The binder covers a helix near the C-terminus of UPF0235 protein EPN30_09810, from Actinomycetota, where exposed valine and leucine side chains lie among polar and charged ones. It is a 92-residue minibinder that meets this surface with its first and third helices. All structures and outcomes here reflect a model's predictions, not laboratory measurements.

Target: MLIDIRVLPRSSRNEVLIRNGKLTIAVTSPPEAGKATAAAIEAIAKWLHIGSSRLALVSGKSSRNKRISIPDDLEVRFHQQLLELRDRLGK

Starting binder: HNNISEKELAKAKKSLLPVLKLAKRVARKLGRKYPKYKGVVKGLRANARALERAVKRATPSTIKRIQRAVFRLVYILYAVLDEAEEEARAAQ

A model of the two together, with the target as the first chain:
Amino acid sequence: MLIDIRVLPRSSRNEVLIRNGKLTIAVTSPPEAGKATAAAIEAIAKWLHIGSSRLALVSGKSSRNKRISIPDDLEVRFHQQLLELRDRLGK
Amino acid sequence: HNNISEKELAKAKKSLLPVLKLAKRVARKLGRKYPKYKGVVKGLRANARALERAVKRATPSTIKRIQRAVFRLVYILYAVLDEAEEEARAAQ
Repeated sequence: MLIDIRVLPRSSRNEVLIRNGKLTIAVTSPPEAGKATAAAIEAIAKWLHIGSSRLALVSGKSSRNKRISIPDDLEVRFHQQLLELRDRLGK
Repeated sequence: HNNISEKELAKAKKSLLPVLKLAKRVARKLGRKYPKYKGVVKGLRANARALERAVKRATPSTIKRIQRAVFRLVYILYAVLDEAEEEARAAQ
């Protein structure tokens, strides 16, 4: 399945969050030479509890707005994790 | 394809019920934080309870349709959350 993310480089910490309705991956890495992209892929892999080799960048190589491929069998886990983020924000 | 095993069916049921429980909790918090949405929240939570019953009764031939309905509910909840947050920001 395909997911849309926004990458936020040079952040104070690594974090997966919802910002303005968008799944946002904050990373400490700078944007240059694919560093922020690689860090964002690792952060998503950790957030979904899977190996990063199972993720693929589909589009947005030069953009903060990226499309990522995740395995179809993770769709339920993706929604569970996303609802957990929303649950924390709805305090 | 429509030929899932009984083991795969049981796994799907076990994974979908937590999603519905979380969706109900998120919807409840939405209604508490944004009272104008309490009517929408009541409807979303009632739909989630109906889907919990459907998941529990699911068969190999119905489980994929039920799973799609669960995802539609969750996407509606996301849209309502985003609308509520957007309105709150505009009112600042």

Each mutant is built on the running best and compared with it, beginning with the starting binder.

## Mutant 1

Binder Y78, in helix 3, hydrogen-bonds to target H79 and packs against H79, L82 and L83. What does Y78W do?

Result: The change is predicted to be severely damaging, and the model cannot place the binder reliably. Tryptophan lacks the hydroxyl and may be too bulky here.

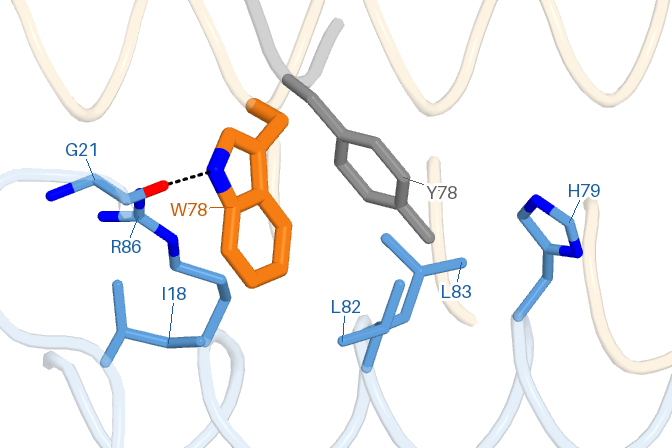
Y78W near target H79, L82 and L83, with the old side chain gray, the new one orange and target residues blue. Each close-up shows one of several predicted models, with close polar atoms joined by dashes; the text counts only contacts that most of the models share.

## Mutant 2

Binder I76, in helix 3, has no consistent target contact. How does I76K fare?

Result: It scores above the start and becomes the running best. The lysine makes no lasting contact either, although binder V74 now meets target H79. Any benefit is probably indirect.

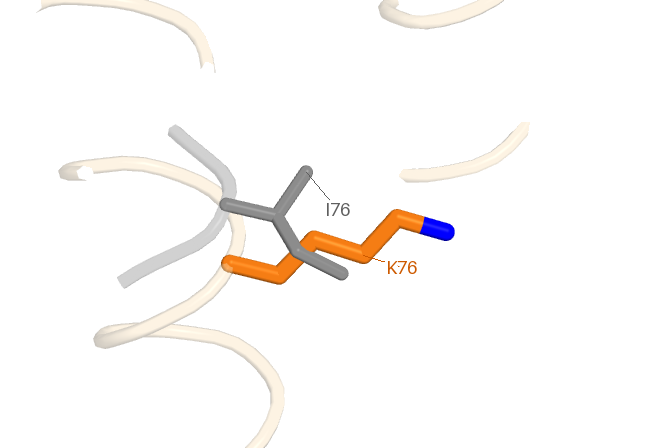
I76K, with no target residue close enough to draw.

## Mutant 3

Binder A23, in helix 1, grazes target L83. What follows from A23S?

Result: The change is predicted to be tolerated, without gain. Serine, also small, grazes the same leucine. Alanine stays.

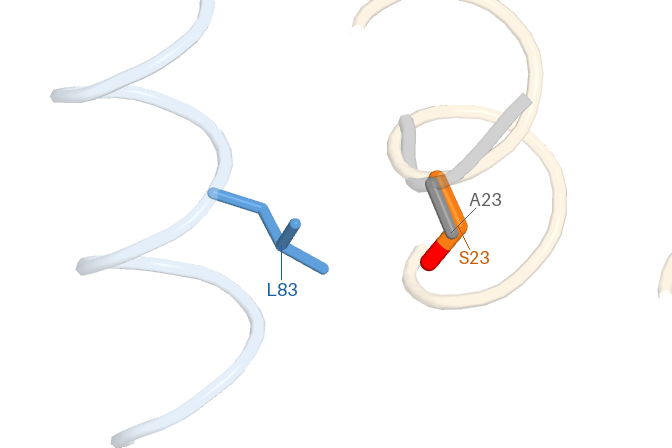
A23S beside target L83.

## Mutant 4

In helix 1, binder P18 brushes target Q80, and L22 packs against L83 and E84. In helix 3, Q67 rests on target V76. What does P18R/L22T/Q67K do?

Result: The modelled interface improves, and all three changes carry forward. R18 packs on target Q80 and forms a salt bridge with E84. T22 hydrogen-bonds to Q80 while retaining L83, and K67 only skims E75 and V76.

Elsewhere, the backbone of binder V19 hydrogen-bonds to Q80 and A23 settles against L83, while V74 loses target H79 and Y78 loses R86. The new polar pairings plausibly help, but no single change can be credited.

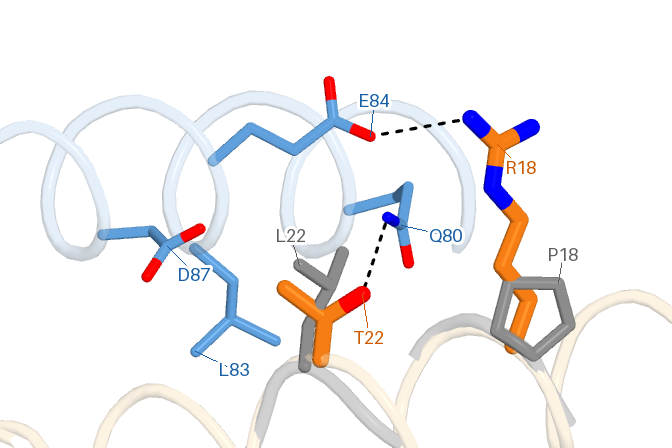
L22T and P18R near target Q80, L83, E84 and D87.

## Mutant 5

Binder S15, in helix 1, grazes target V76, K67 skims E75 and V76, and V74, in helix 3, packs on L83. What about S15V/K67V/V74R?

Result: The mutant is far less likely to bind, by the model, which finds no dependable placement. Forcing a long, charged arginine against L83 is a plausible cause, though the changes are not separated.

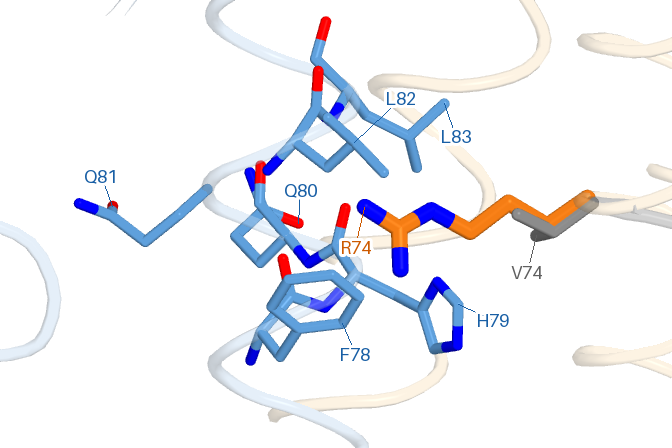
V74R laid onto the earlier design's pose, near target H79, L82 and L83.

## Mutant 6

Binder F71, in helix 3, lies against target E75, V76 and H79. How does F71I compare?

Result: The change is predicted to be advantageous and joins the running best. I71 keeps E75 and H79, while binder K67 now packs on V76 and V74 regains H79. The smaller side chain may let the helices settle together.

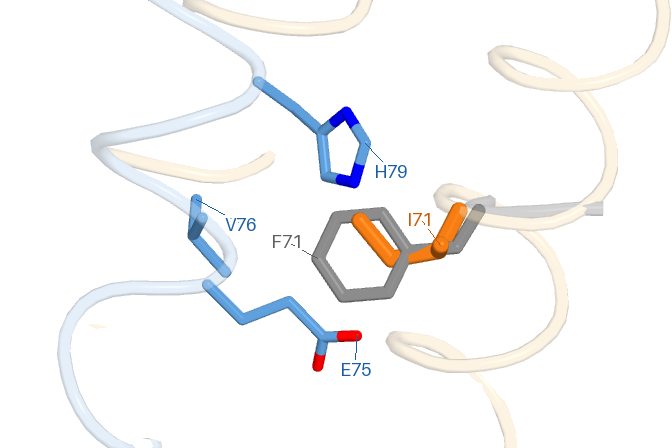
F71I near target E75, V76 and H79.

## Mutant 7

Binder R25 and K29, in helix 1, form salt bridges with target D87, and K29 also hydrogen-bonds to its backbone. Binder R89, in helix 3, touches target N20, in a loop. What happens with R25M/K29E/R89H?

Result: The modelled interface deteriorates. M25 hardly reaches D87, and E29 and H89 have no stable contacts. Losing both positive partners of the aspartate probably matters, although no change is isolated.

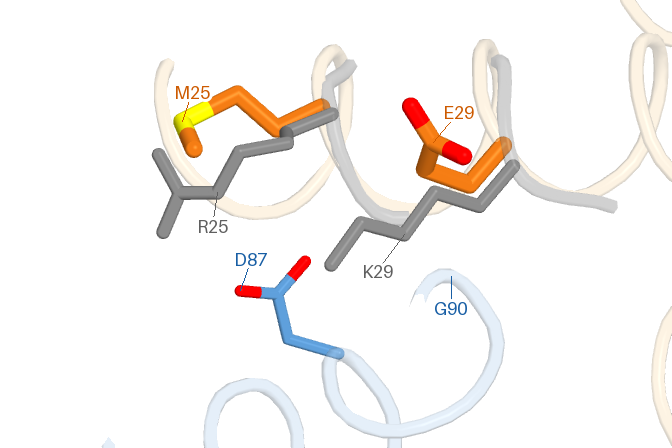
K29E and R25M near target D87 and G90.

## Mutant 8

Binder A23 now packs against target L83. What does A23S do in this setting?

Result: It scores level with the running best. Serine touches L83 only lightly, so close packing here seems dispensable. Alanine remains.

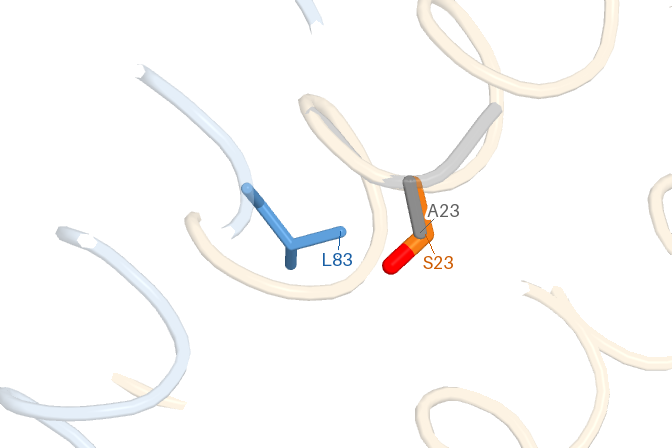
A23S next to target L83.

## Mutant 9

Binder T22 hydrogen-bonds to target Q80 and packs on L83 and E84. How does T22N fare?

Result: It scores below the running best. N22 retains only L83, though binder Y78 gains target R86. Polarity alone seems insufficient, and threonine's short, branched shape may position its hydroxyl for Q80.

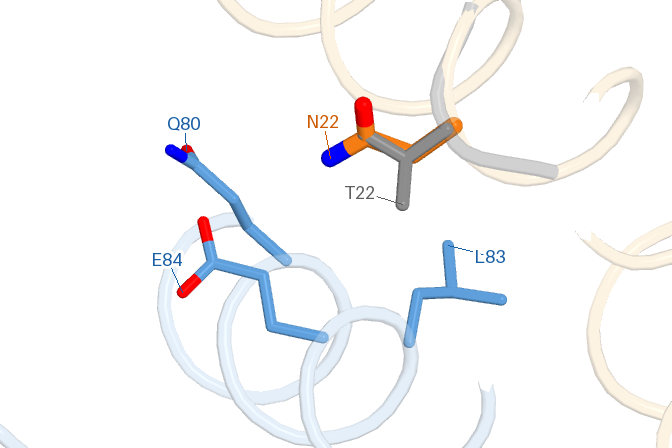
T22N near target Q80, L83 and E84.

## Mutant 10

Binder E83, in helix 3, makes no regular target contact. What does E83Q do?

Result: The modelled interface holds steady, and the change is not kept. Glutamine also finds no partner, suggesting that this charge matters little.

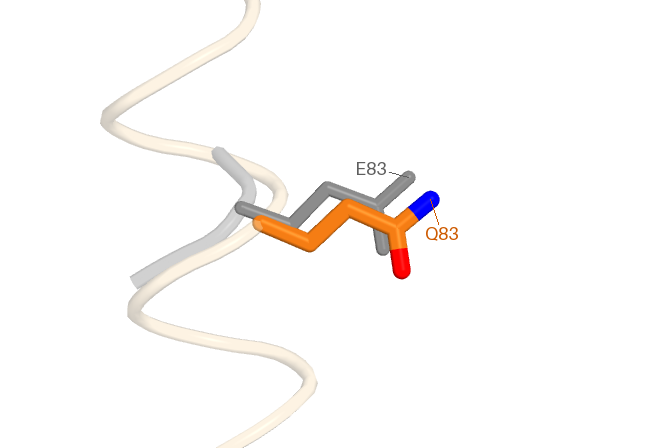
E83Q, with no target residue near enough to show.

## Mutant 11

Binder T22 contacts target Q80, L83 and E84, R25 pairs with D87, and R89 touches N20. What follows from T22E/R25Y/R89A?

Result: The combination is predicted to be severely damaging. E22 still packs on L83 and E84 but loses the Q80 hydrogen bond and brings negative charge near D87. Y25 touches D87 without a salt bridge, and A89 leaves N20.

Binder V19 loses its bond to Q80 and A23 its packing on L83, while Y78 gains target R86. Charge repulsion and lost polar bonds probably act together.

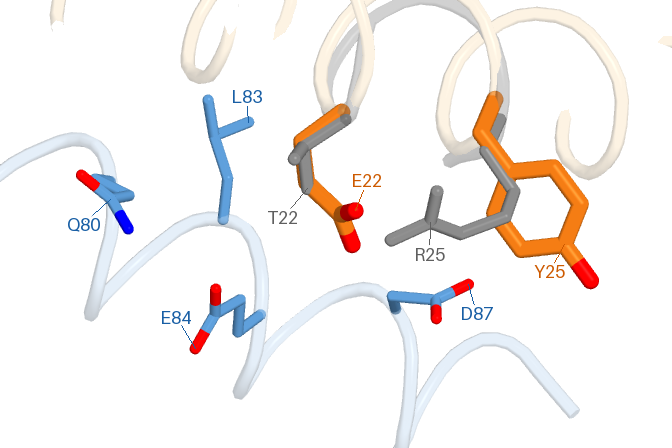
T22E and R25Y near target Q80, L83, E84 and D87.

## Mutant 12

Binder S15 brushes target V76. How does S15G compare?

Result: It is about as likely to bind, by the model. Glycine still brushes V76, and binder K67 gains packing on E75. The serine appears to contribute little, but stays.

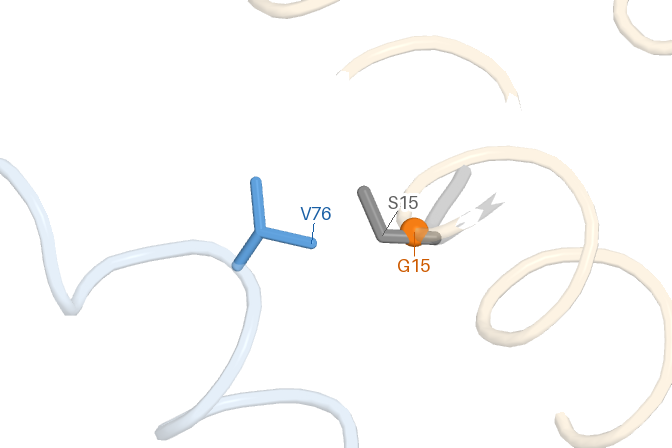
S15G beside target V76.

## Mutant 13

Binder K33, in helix 1, has no lasting target contact. What does K33L do?

Result: It scores alongside the running best and is not adopted. L33 packs on target L89 and G90, and binder L81 also reaches L89. Why these additions bring no gain is unclear.

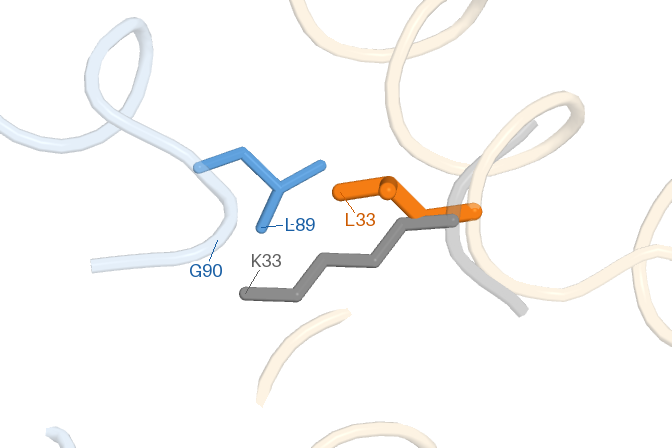
K33L near target L89 and G90.

## Mutant 14

Binder Y75, in helix 3, packs against and hydrogen-bonds to target H79. What about Y75F?

Result: The change is predicted to be tolerated. The ring still meets H79, so the lost hydrogen bond appears optional. Tyrosine is retained.

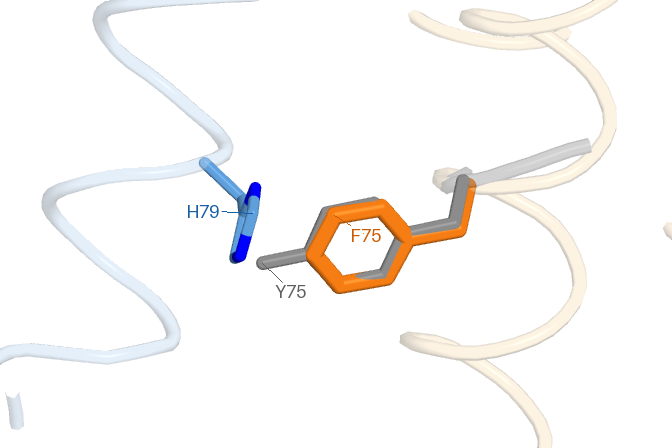
Y75F beside target H79.

## Mutant 15

Binder S5, in a loop, makes no consistent target contact. How does S5T fare?

Result: The modelled interface is essentially unchanged, as suits a conservative swap that adds no contact. Serine stays.

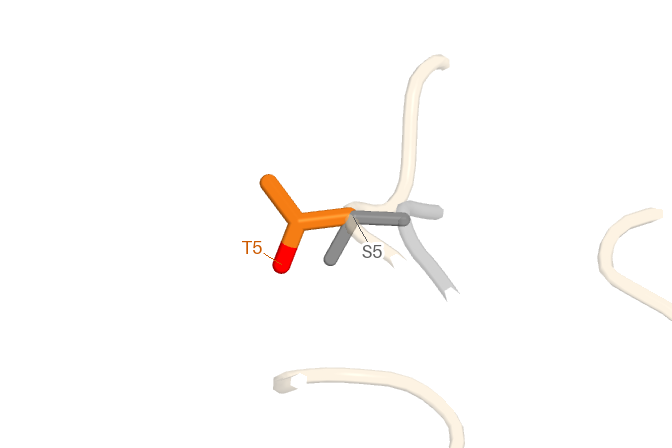
S5T, with no target residue within drawing range.

## Mutant 16

Binder R89 rests on target N20. What does R89S do alone?

Result: It scores about the same and is not kept. S89 leaves N20, and binder R25 packs less against D87. The loop contact seems expendable, pointing to the helix 1 changes as likelier causes in mutants 7 and 11.

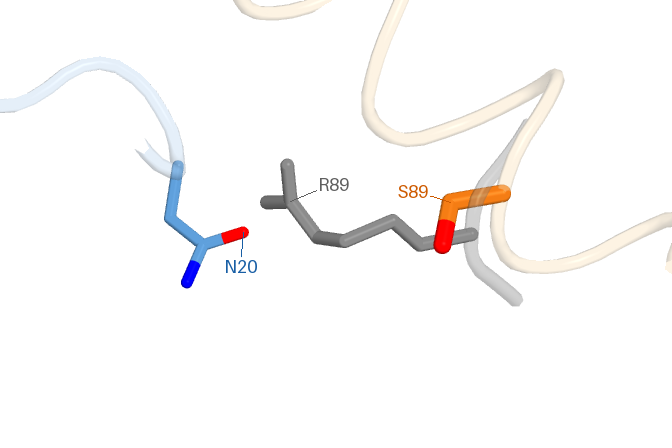
R89S near target N20.

## Mutant 17

Binder L81, in helix 3, packs on target R86. How does L81I compare?

Result: The change is predicted to be tolerated, with no advantage. I81 keeps R86, though binder R25 loses packing on D87. Either hydrophobic shape seems to serve, and leucine remains.

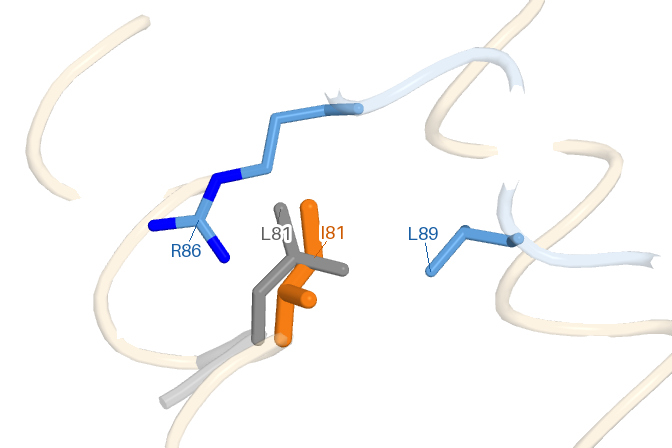
L81I near target R86 and L89.

## Mutant 18

Binder V19, in helix 1, meets target Q80 through side-chain packing and a backbone hydrogen bond. What follows from V19A?

Result: The mutant is less likely to bind, by the model. A19 preserves the hydrogen bond but loses the packing, suggesting that valine's bulk matters.

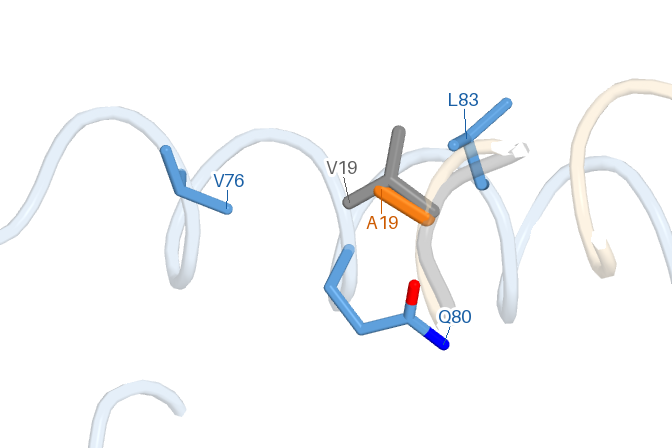
V19A near target V76, Q80 and L83.

## Mutant 19

Binder I71 packs against target E75 and H79. What does I71V do?

Result: It scores level with the running best, which is retained. Valine keeps both contacts, so a compact, branched side chain seems sufficient.

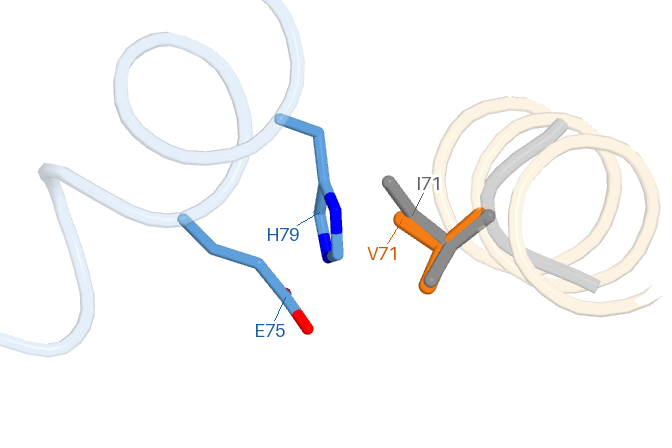
I71V beside target E75 and H79.

## The final design

The overall best is mutant 6, carrying P18R/L22T/Q67K/F71I/I76K. It scores far above the start, with a confidently predicted interface that includes a salt bridge from binder K67 to target E75.

Final binder: HNNISEKELAKAKKSLLRVLKTAKRVARKLGRKYPKYKGVVKGLRANARALERAVKRATPSTIKRIKRAVIRLVYKLYAVLDEAEEEARAAQ

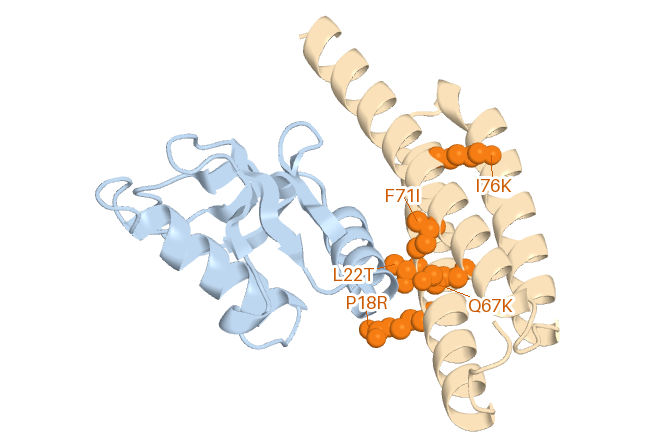
The final complex, with the target pale blue, the binder pale orange and side chains that differ from the start as orange spheres.

## What this target wants

Around target H79, L82 and L83, the predictions favor close packing by moderately sized side chains: tyrosine at binder 78, valine at 74, an aromatic ring at 75, and isoleucine or valine over phenylalanine at 71. At target Q80, they favor valine at binder 19 and threonine at 22.

The favored design also complements the target's charges. Binder R18 meets E84, R25 and K29 meet D87, K67 meets E75, and D82 meets R86, although none of these pairs is tested alone. Lysine is preferred to isoleucine at binder 76, for reasons the contacts leave unclear.

The predictions argue against tryptophan at binder 78, alanine at 19 and asparagine at 22. Less certainly, because these changes come in groups, they discourage arginine at 74 and acidic or uncharged replacements facing target D87. Contacts at the margins, with target N20 or L89, make little predicted difference.